# Shaping a nanobody against ribonuclease P protein subunit p25-like protein

The target, from therian mammals: MEHYRKAGSVELPAPSPMPQLPPDTLEMRVRAGSKIRNLLGLALERLEGGSARHVVFSGSGRAAGKAVSCAEIVKRRVPGLYQLTKLRFLQTEDSWVPTSPDTGLDPLTVRSHVPAVWVLLSRDPLDPNEYGYQPPGAPPDLGPTPASSCGPQPRRRARDTRF

The starting nanobody: DVQLVESGGGLVHPGGSLRLSCAASGRTFSIAAYGWFRQAPGKDREFVAAIWWRTGSPYYADSVQGRFTISRDNDKNSVYLQMNSLKPEDTAVYYCAAKRFLIGYLNPEYYDYWGRGTQVTVSS

This is the structural model for those sequences.
């Protein structure tokens, strides 16, 4: 946008892709600047203390990855959690104003899209045939620590994604 | 507003079979799952079986696994419970229930709508 500067951005309202959740579901909105430690602390306390059986982490744009990371941490810490993940694009309205009054240009509103994610974690079972379903964590997952070797491994495989 | 009407209960000898039906009417498009619960005299209501409406995925209590089959008929908005190899312990009032929530098929508190029940008696 030559000769314009971004004056603001607003996400347009949209229904959550997770309708039909119990009203006692703990909803944790993650933003780019969120105090992630506090959100995790609250979620873990509520799930482990029994005051909540379900939690949803949600985030959009730059916060989407944080929301996934929060959910992953909780799922590793609390055994037996069922997971449902939904992905959507949300519309935003970005406001643009001329960089100088001398341009003779008018303010603009531009629509664009940002990714958004909702991750439900629940102590109660879900339908495993629902899109986005993941079962509770596998038996003690000693999954590989971040690779400490500096070279690529021979078993690295990028099989084609044809199917 | 969903209404559930059970039928098919009765008296049967041990080892016999019965088929329960549950006819749903009203705003059934919002229902995520149907379940069967039972209550014997002096006992708490217990889960028997459930079916997720969109996928048809069935779930059973351990005490009835392999003997009971839950099924659906989308055209008639009906749910069925085929009960085989019946035992005296299966004697109870059987309730059809429906829920709007996507999770928690075991918990009766998540079921919003209940039928009046139908008596099943297994006796010599």
């Amino acid at each position: 946008m030559e000769h314009y500067r971004k004056a603001g951005s607003v996400e347009l309202p949209a229904p959550s892709p997770m309708p039909q959740l119990p009203p006692d579901t703990l909803e944790m909105r993650v933003r780019a600047g969120s105090k992630i430690r506090n959100l995790l602390g609250l979620a873990l306390e509520r799930l482990e203390g029994g005051s909540a059986r379900h939690v949803v982490f949600s985030g959009s744009g730059r916060a989407a990855g944080k929301a996934v990371s929060c959910a992953e941490i909780v799922k590793r810490r609390v055994p037996g959690l069922y997971q449902l993940t939904k992905l959507r694009f949300l519309q935003t309205e970005d406001s643009w104003v001329p960089t100088s009054p001398d341009t003779g240009l008018d303010p603009l509103t531009v629509r664009s899209h940002v990714p958004a994610v909702w991750v439900l974690l629940s102590r109660d079972p879900l339908d495993p045939n629902e899109y986005g379903y993941q079962p509770p964590g596998a038996p003690p997952d000693l999954g590989p620590t971040p690779a400490s070797s500096c070279g690529p491994q021979p078993r690295r495989r990028a099989r084609d994604t044809r199917f | 507003d969903v209404q559930l009407v059970e039928s098919g209960g009765g008296l049967v000898h041990p080892g016999g079979s019965l088929r329960l039906s549950c006819a749903a009417s009203g705003r059934t498009f919002s229902i995520a799952a149907y379940g069967w619960f039972r209550q014997a005299p002096g006992k708490d209501r217990e889960f028997v079986a459930a079916i997720w409406w969109r996928t048809g995925s069935p779930y059973y209590a351990d005490s009835v696994q392999g003997r009971f089959t839950i099924s659906r008929d989308n055209d008639k908005n009906s749910v069925y419970l085929q009960m085989n190899s019946l035992k005296p312990e299966d004697t109870a009032v059987y309730y059809c229930a429906a829920k709007r929530f996507l999770i928690g098929y075991l918990n009766p508190e998540y079921y919003d709508y209940w039928g009046r029940g139908t008596q099943v008696t297994v006796s010599s």

The site centres on two target loops, M18–D24 and D124–E130, with R53, H54, L84, L120 and S122 alongside. The nanobody brings CDR1 (including positions 29–32) near target Q20, CDR2 (including 52–59) against the acidic end of the second loop, and CDR3 (including 100–112) across both loops. Numbering is sequential along each chain and follows no antibody scheme.

Every structure and binding effect here is a computational prediction, not a measurement. All substitutions are made in the current lead, initially the starting nanobody, and carry forward only if the mutant ranks higher.

## CDR3 between the loops

What follows from S to L at position 30, R to S at 100, I to S at 103 and G to Y at 104? The mutant ranks far lower and cannot be placed reliably. In the current lead, I103 rests against target P22, H54 and L126, while the G104 backbone hydrogen-bonds to target P125. Disturbing this pair may contribute.

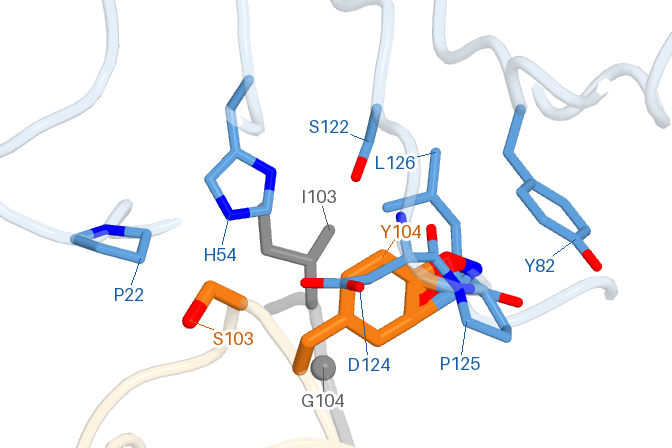
G to Y at 104 and I to S at 103 (old side chains gray, new orange) near target P22, H54 and P125 (blue). Dashes in these pictures mark polar contacts in a single prediction; the text goes by what most predictions agree on, which may be fewer bonds.

How about F to Y at position 101, L to P at 102, G to N at 104 and Y to E at 105? Predicted affinity falls. Binder P102 touches target P19 but loses leucine's backbone hydrogen bond to target Q20, plausibly because proline has no amide hydrogen. Binder Y101 lets go of target P23, and E105 only grazes target P125, where tyrosine lay.

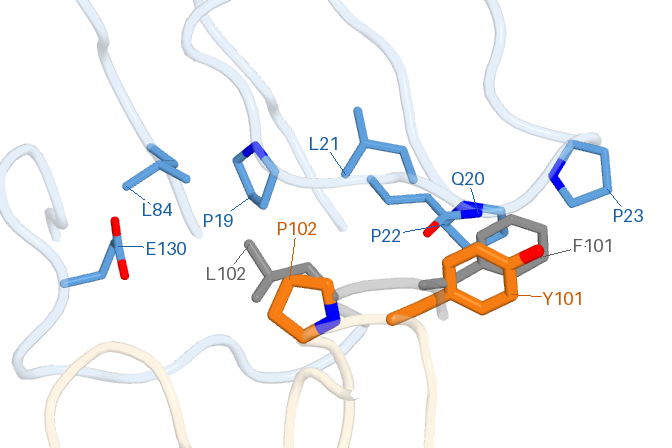
F to Y at 101 and L to P at 102 beside target P19–P23.

## CDR2 and the acidic loop

What comes of S to E at position 30, T to I at 55, S to G at 57 and I to A at 103? The modelled interface deteriorates sharply, leaving no dependable pose. Binder T55 and S57 hydrogen-bond to target D127, and their replacements lack hydroxyls, a possible cause alongside the smaller side chain at 103.

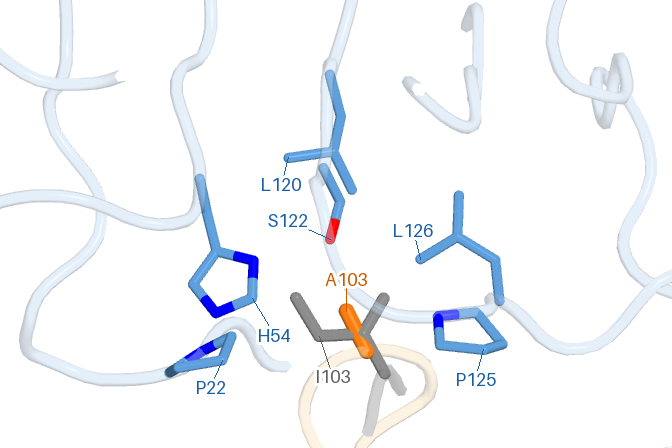
I to A at 103 near target P22, H54 and L126.

And A to Y at position 32, W to F at 52, R to S at 54 and I to S at 103? The rank is essentially unchanged. The binder gives up its R54 salt bridge to target E130 and most packing at 103. Possibly in compensation, its Y32 meets target P19 and hydrogen-bonds to E130, while its L102 reaches target L120 and L126.

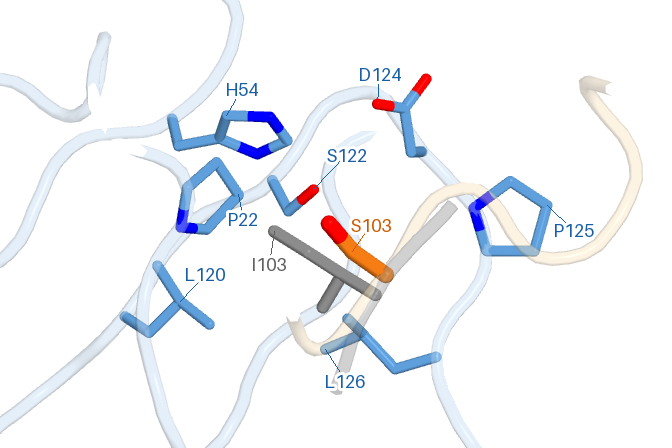
I to S at 103 near target P22, H54 and D124–L126.

## Around target P125 and Q20

Where do A to K at position 32, S to T at 57, G to F at 104 and Y to K at 105 leave the design? It is far inferior by the score, and its placement is uncertain. Binder G104 and Y105 both contact target P125, so replacing them together may unsettle that edge.

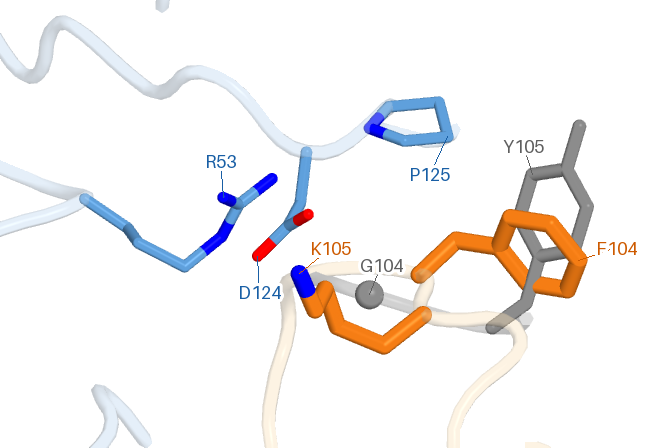
Y to K at 105 and G to F at 104, with the designs superposed, near target R53, D124 and P125.

What about A to G at position 32, Y to F at 59, I to V at 103 and G to N at 104? These substitutions are predicted to diminish binding. Valine, one carbon shorter, still touches target P22 and H54 but misses L126. Target P125 loses both its backbone bond to binder position 104 and its contact with binder Y105.

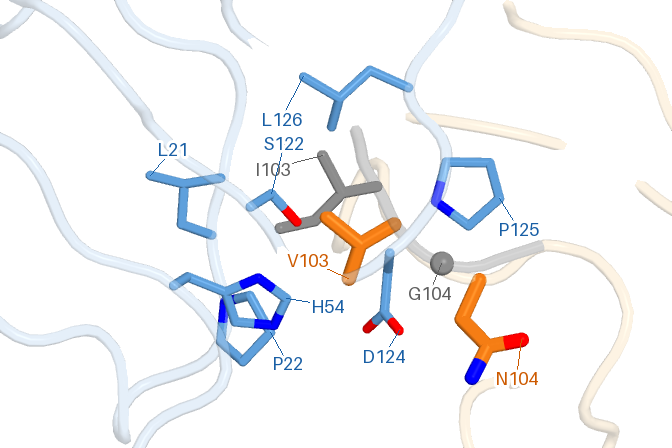
I to V at 103 and G to N at 104 near target P22, H54, P125 and L126.

How do W to Y at position 52, R to P at 54, F to V at 101 and G to D at 104 fare? Predicted affinity falls steeply, and no trustworthy pose emerges. Likely costs include the salt bridge to target E130 and the aromatic ring spanning target Q20–P23.

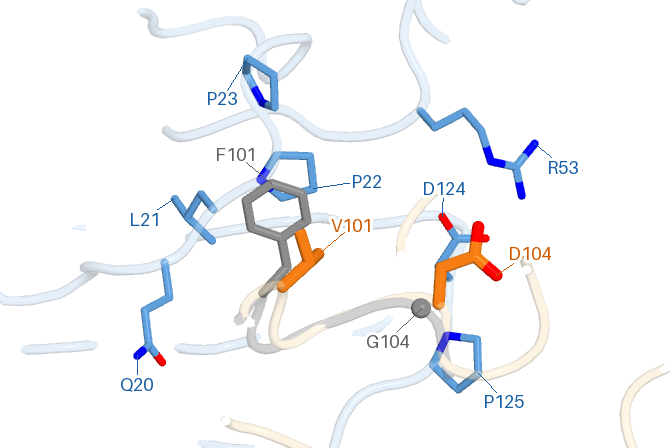
F to V at 101 and G to D at 104, with the designs superposed, near target Q20–P23, D124 and P125.

What happens with Y to F at position 59, F to L at 101, L to N at 102 and G to N at 104? This mutant ranks lower. All four original residues touch the target, but the new arrangement is too uncertain for contacts to explain the drop.

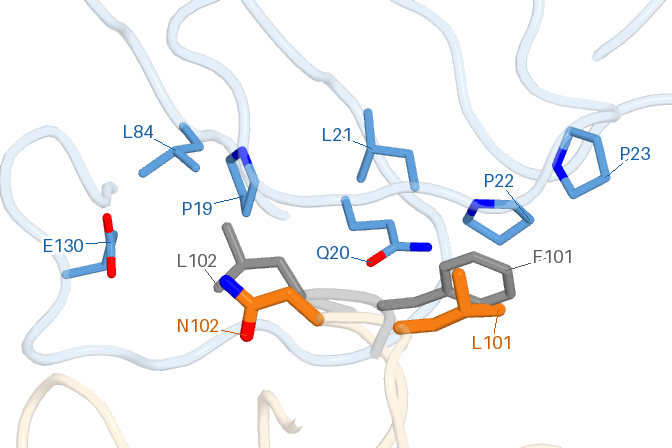
F to L at 101 and L to N at 102 near target P19–P23 and L84.

What if F to L at position 101 comes with S to F at 30, R to Y at 100 and Y to R at 105? The modelled interface deteriorates. Leucine reaches only target Q20, where the broad phenylalanine ring also covered L21–P23, and arginine leaves target P125. The binder's backbone bonds to target Q20 and P125 disappear too, suggesting that CDR3 sits less snugly.

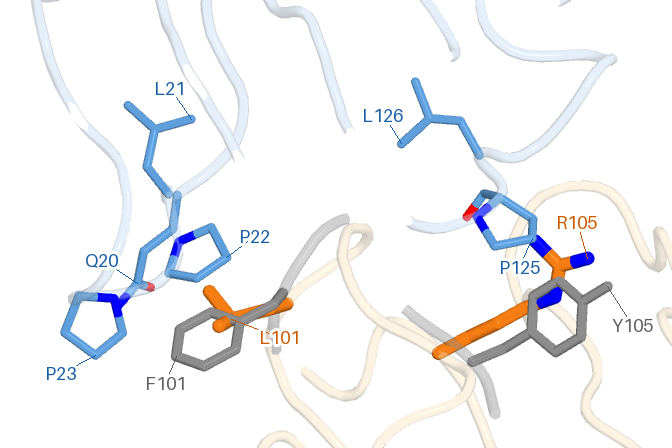
F to L at 101 and Y to R at 105 near target Q20–P23 and P125.

## The patch at target L21, P22 and H54

What results from W to F at position 52, F to Y at 101, I to P at 103 and N to R at 107? Predicted affinity rises, and the mutant becomes the current lead. Binder Y101 preserves the ring's coverage of target Q20–P23, and F52 still lies against target D127. Proline keeps isoleucine's partners, adds target L21 and may stiffen CDR3. Binder R107 approaches target R53, normally an unfavorable pairing of like charges. No single substitution can take the credit.

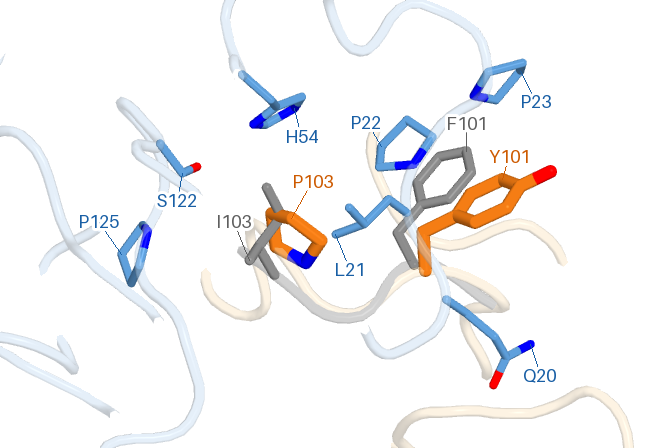
I to P at 103 and F to Y at 101, with the designs superposed, near target Q20–P23 and H54.

From there, what do A to P at position 32, R to G at 100, Y to I at 101 and R back to N at 107 do? The mutant ranks much lower and lacks a convincing pose. Losing the ring over target Q20–P23 may matter, as may the effects of proline and glycine on loop shape.

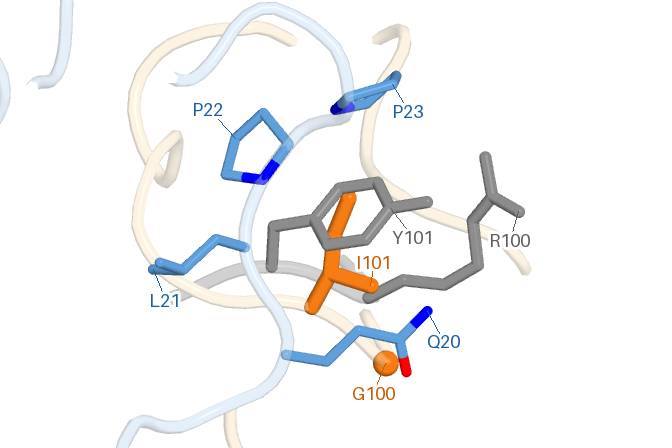
Y to I at 101 and R to G at 100 beside target Q20–P23.

How about P to R at position 58, P back to I at 103, G to Y at 104 and Y to E at 105? Together they are predicted to diminish binding greatly, and the pose is unresolved. Isoleucine fits the starting design, so suspicion leans toward the other substitutions, including the two facing target P125.

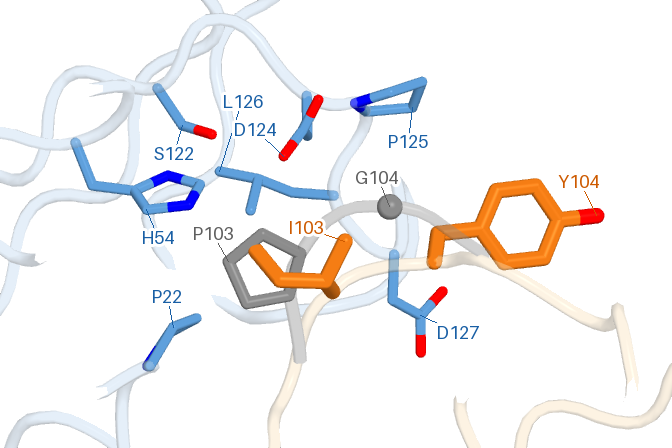
P to I at 103 and G to Y at 104 near target P22, H54 and P125.

And A to D at position 32, S to N at 57, Y to T at 59 and G to L at 104? The rank holds about level, so the current lead stays. In a shifted pose, binder L104 trades glycine's backbone bond for packing against target P22, H54 and L126. Binder P103 gains a backbone bond to target D127, but T59 has no lasting contact and Y101 loses target L21 and P22. Gains and losses appear to cancel.

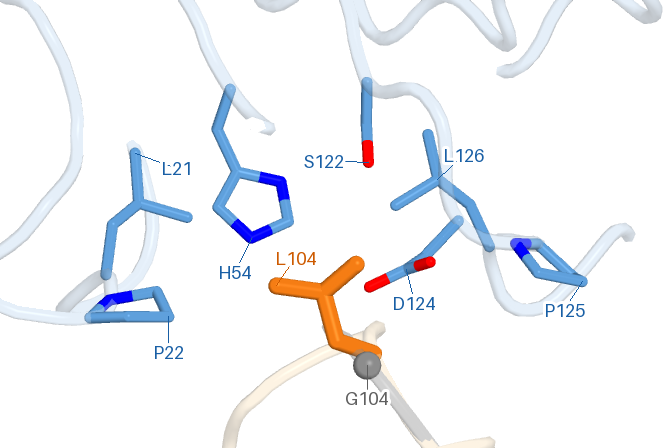
G to L at 104, with the designs superposed, near target P22, H54 and L126.

## CDR1 beside target P19 and E130

What follows from F to S at position 29, A to Y at 32, F to N at 52 and D to H at 112? The modelled interface improves, making this mutant the current lead. Tyrosine again reaches where alanine cannot, resting on target P19 and hydrogen-bonding to E130. Asparagine's amide gives target D127 a hydrogen bond that phenylalanine cannot offer. The pose shifts, with binder S57 regaining its bond to target D127 and G104 losing its bond to target P125. Binder positions 29 and 112 make no persistent contact, and individual contributions remain unknown.

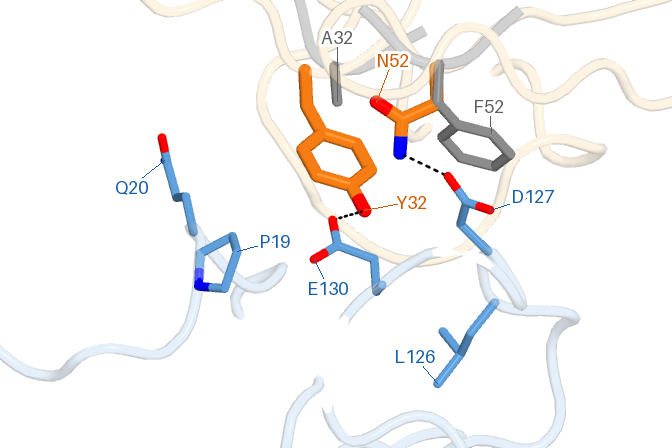
F to N at 52 and A to Y at 32 near target P19, D127 and E130.

What comes of Y to E at position 32, L to G at 102, G to Y at 104 and Y to H at 105? The mutant is far inferior by the score, with no reliable placement. Glutamate may repel target E130, and glycine removes the side chain that touched target P19, L84 and L126.

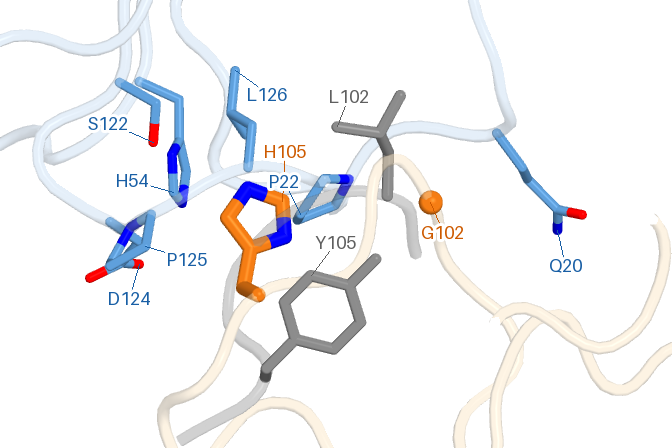
L to G at 102 and Y to H at 105 near target Q20, P125 and L126.

## The whole interface

The best design overall: DVQLVESGGGLVHPGGSLRLSCAASGRTSSIYAYGWFRQAPGKDREFVAAINWRTGSPYYADSVQGRFTISRDNDKNSVYLQMNSLKPEDTAVYYCAAKRYLPGYLRPEYYHYWGRGTQVTVSS

It ranks far higher than the start, and its predicted interface is moderately confident. It carries S29, Y32, N52, Y101, P103, R107 and H112.

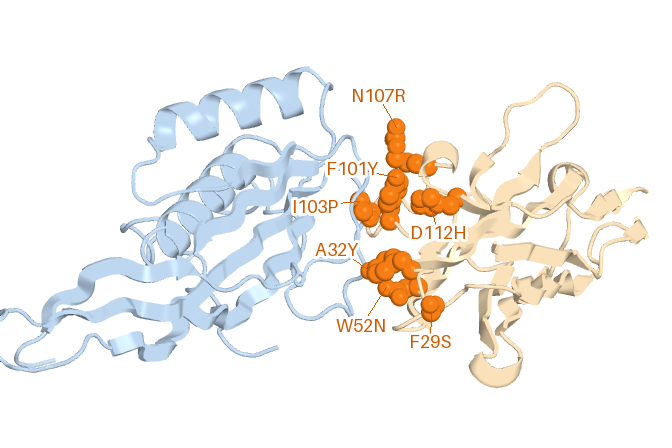
The final complex, with the target pale blue, the binder pale orange and side chains that differ from the start as orange spheres.

Because substitutions always come in groups, the preferences are inferences. The predictions favor a binder with an aromatic ring at 101 over target Q20–P23, leucine at 102 with its backbone bonded to target Q20, and a compact nonpolar residue such as proline at 103. Binder Y110 adds contacts with target P22, D24 and H54. For the acidic loop, they favor hydrogen-bonding side chains at binder positions 52, 55, 57 and 59 around target D127, with binder Y32 and R54 engaging target E130.

They argue against aliphatic residues at 101, replacing L102, and charged residues at 105. Glycine looks safest at 104, where every mutant with an aromatic residue ranks far lower and only the leucine mutant, in a shifted pose, holds level.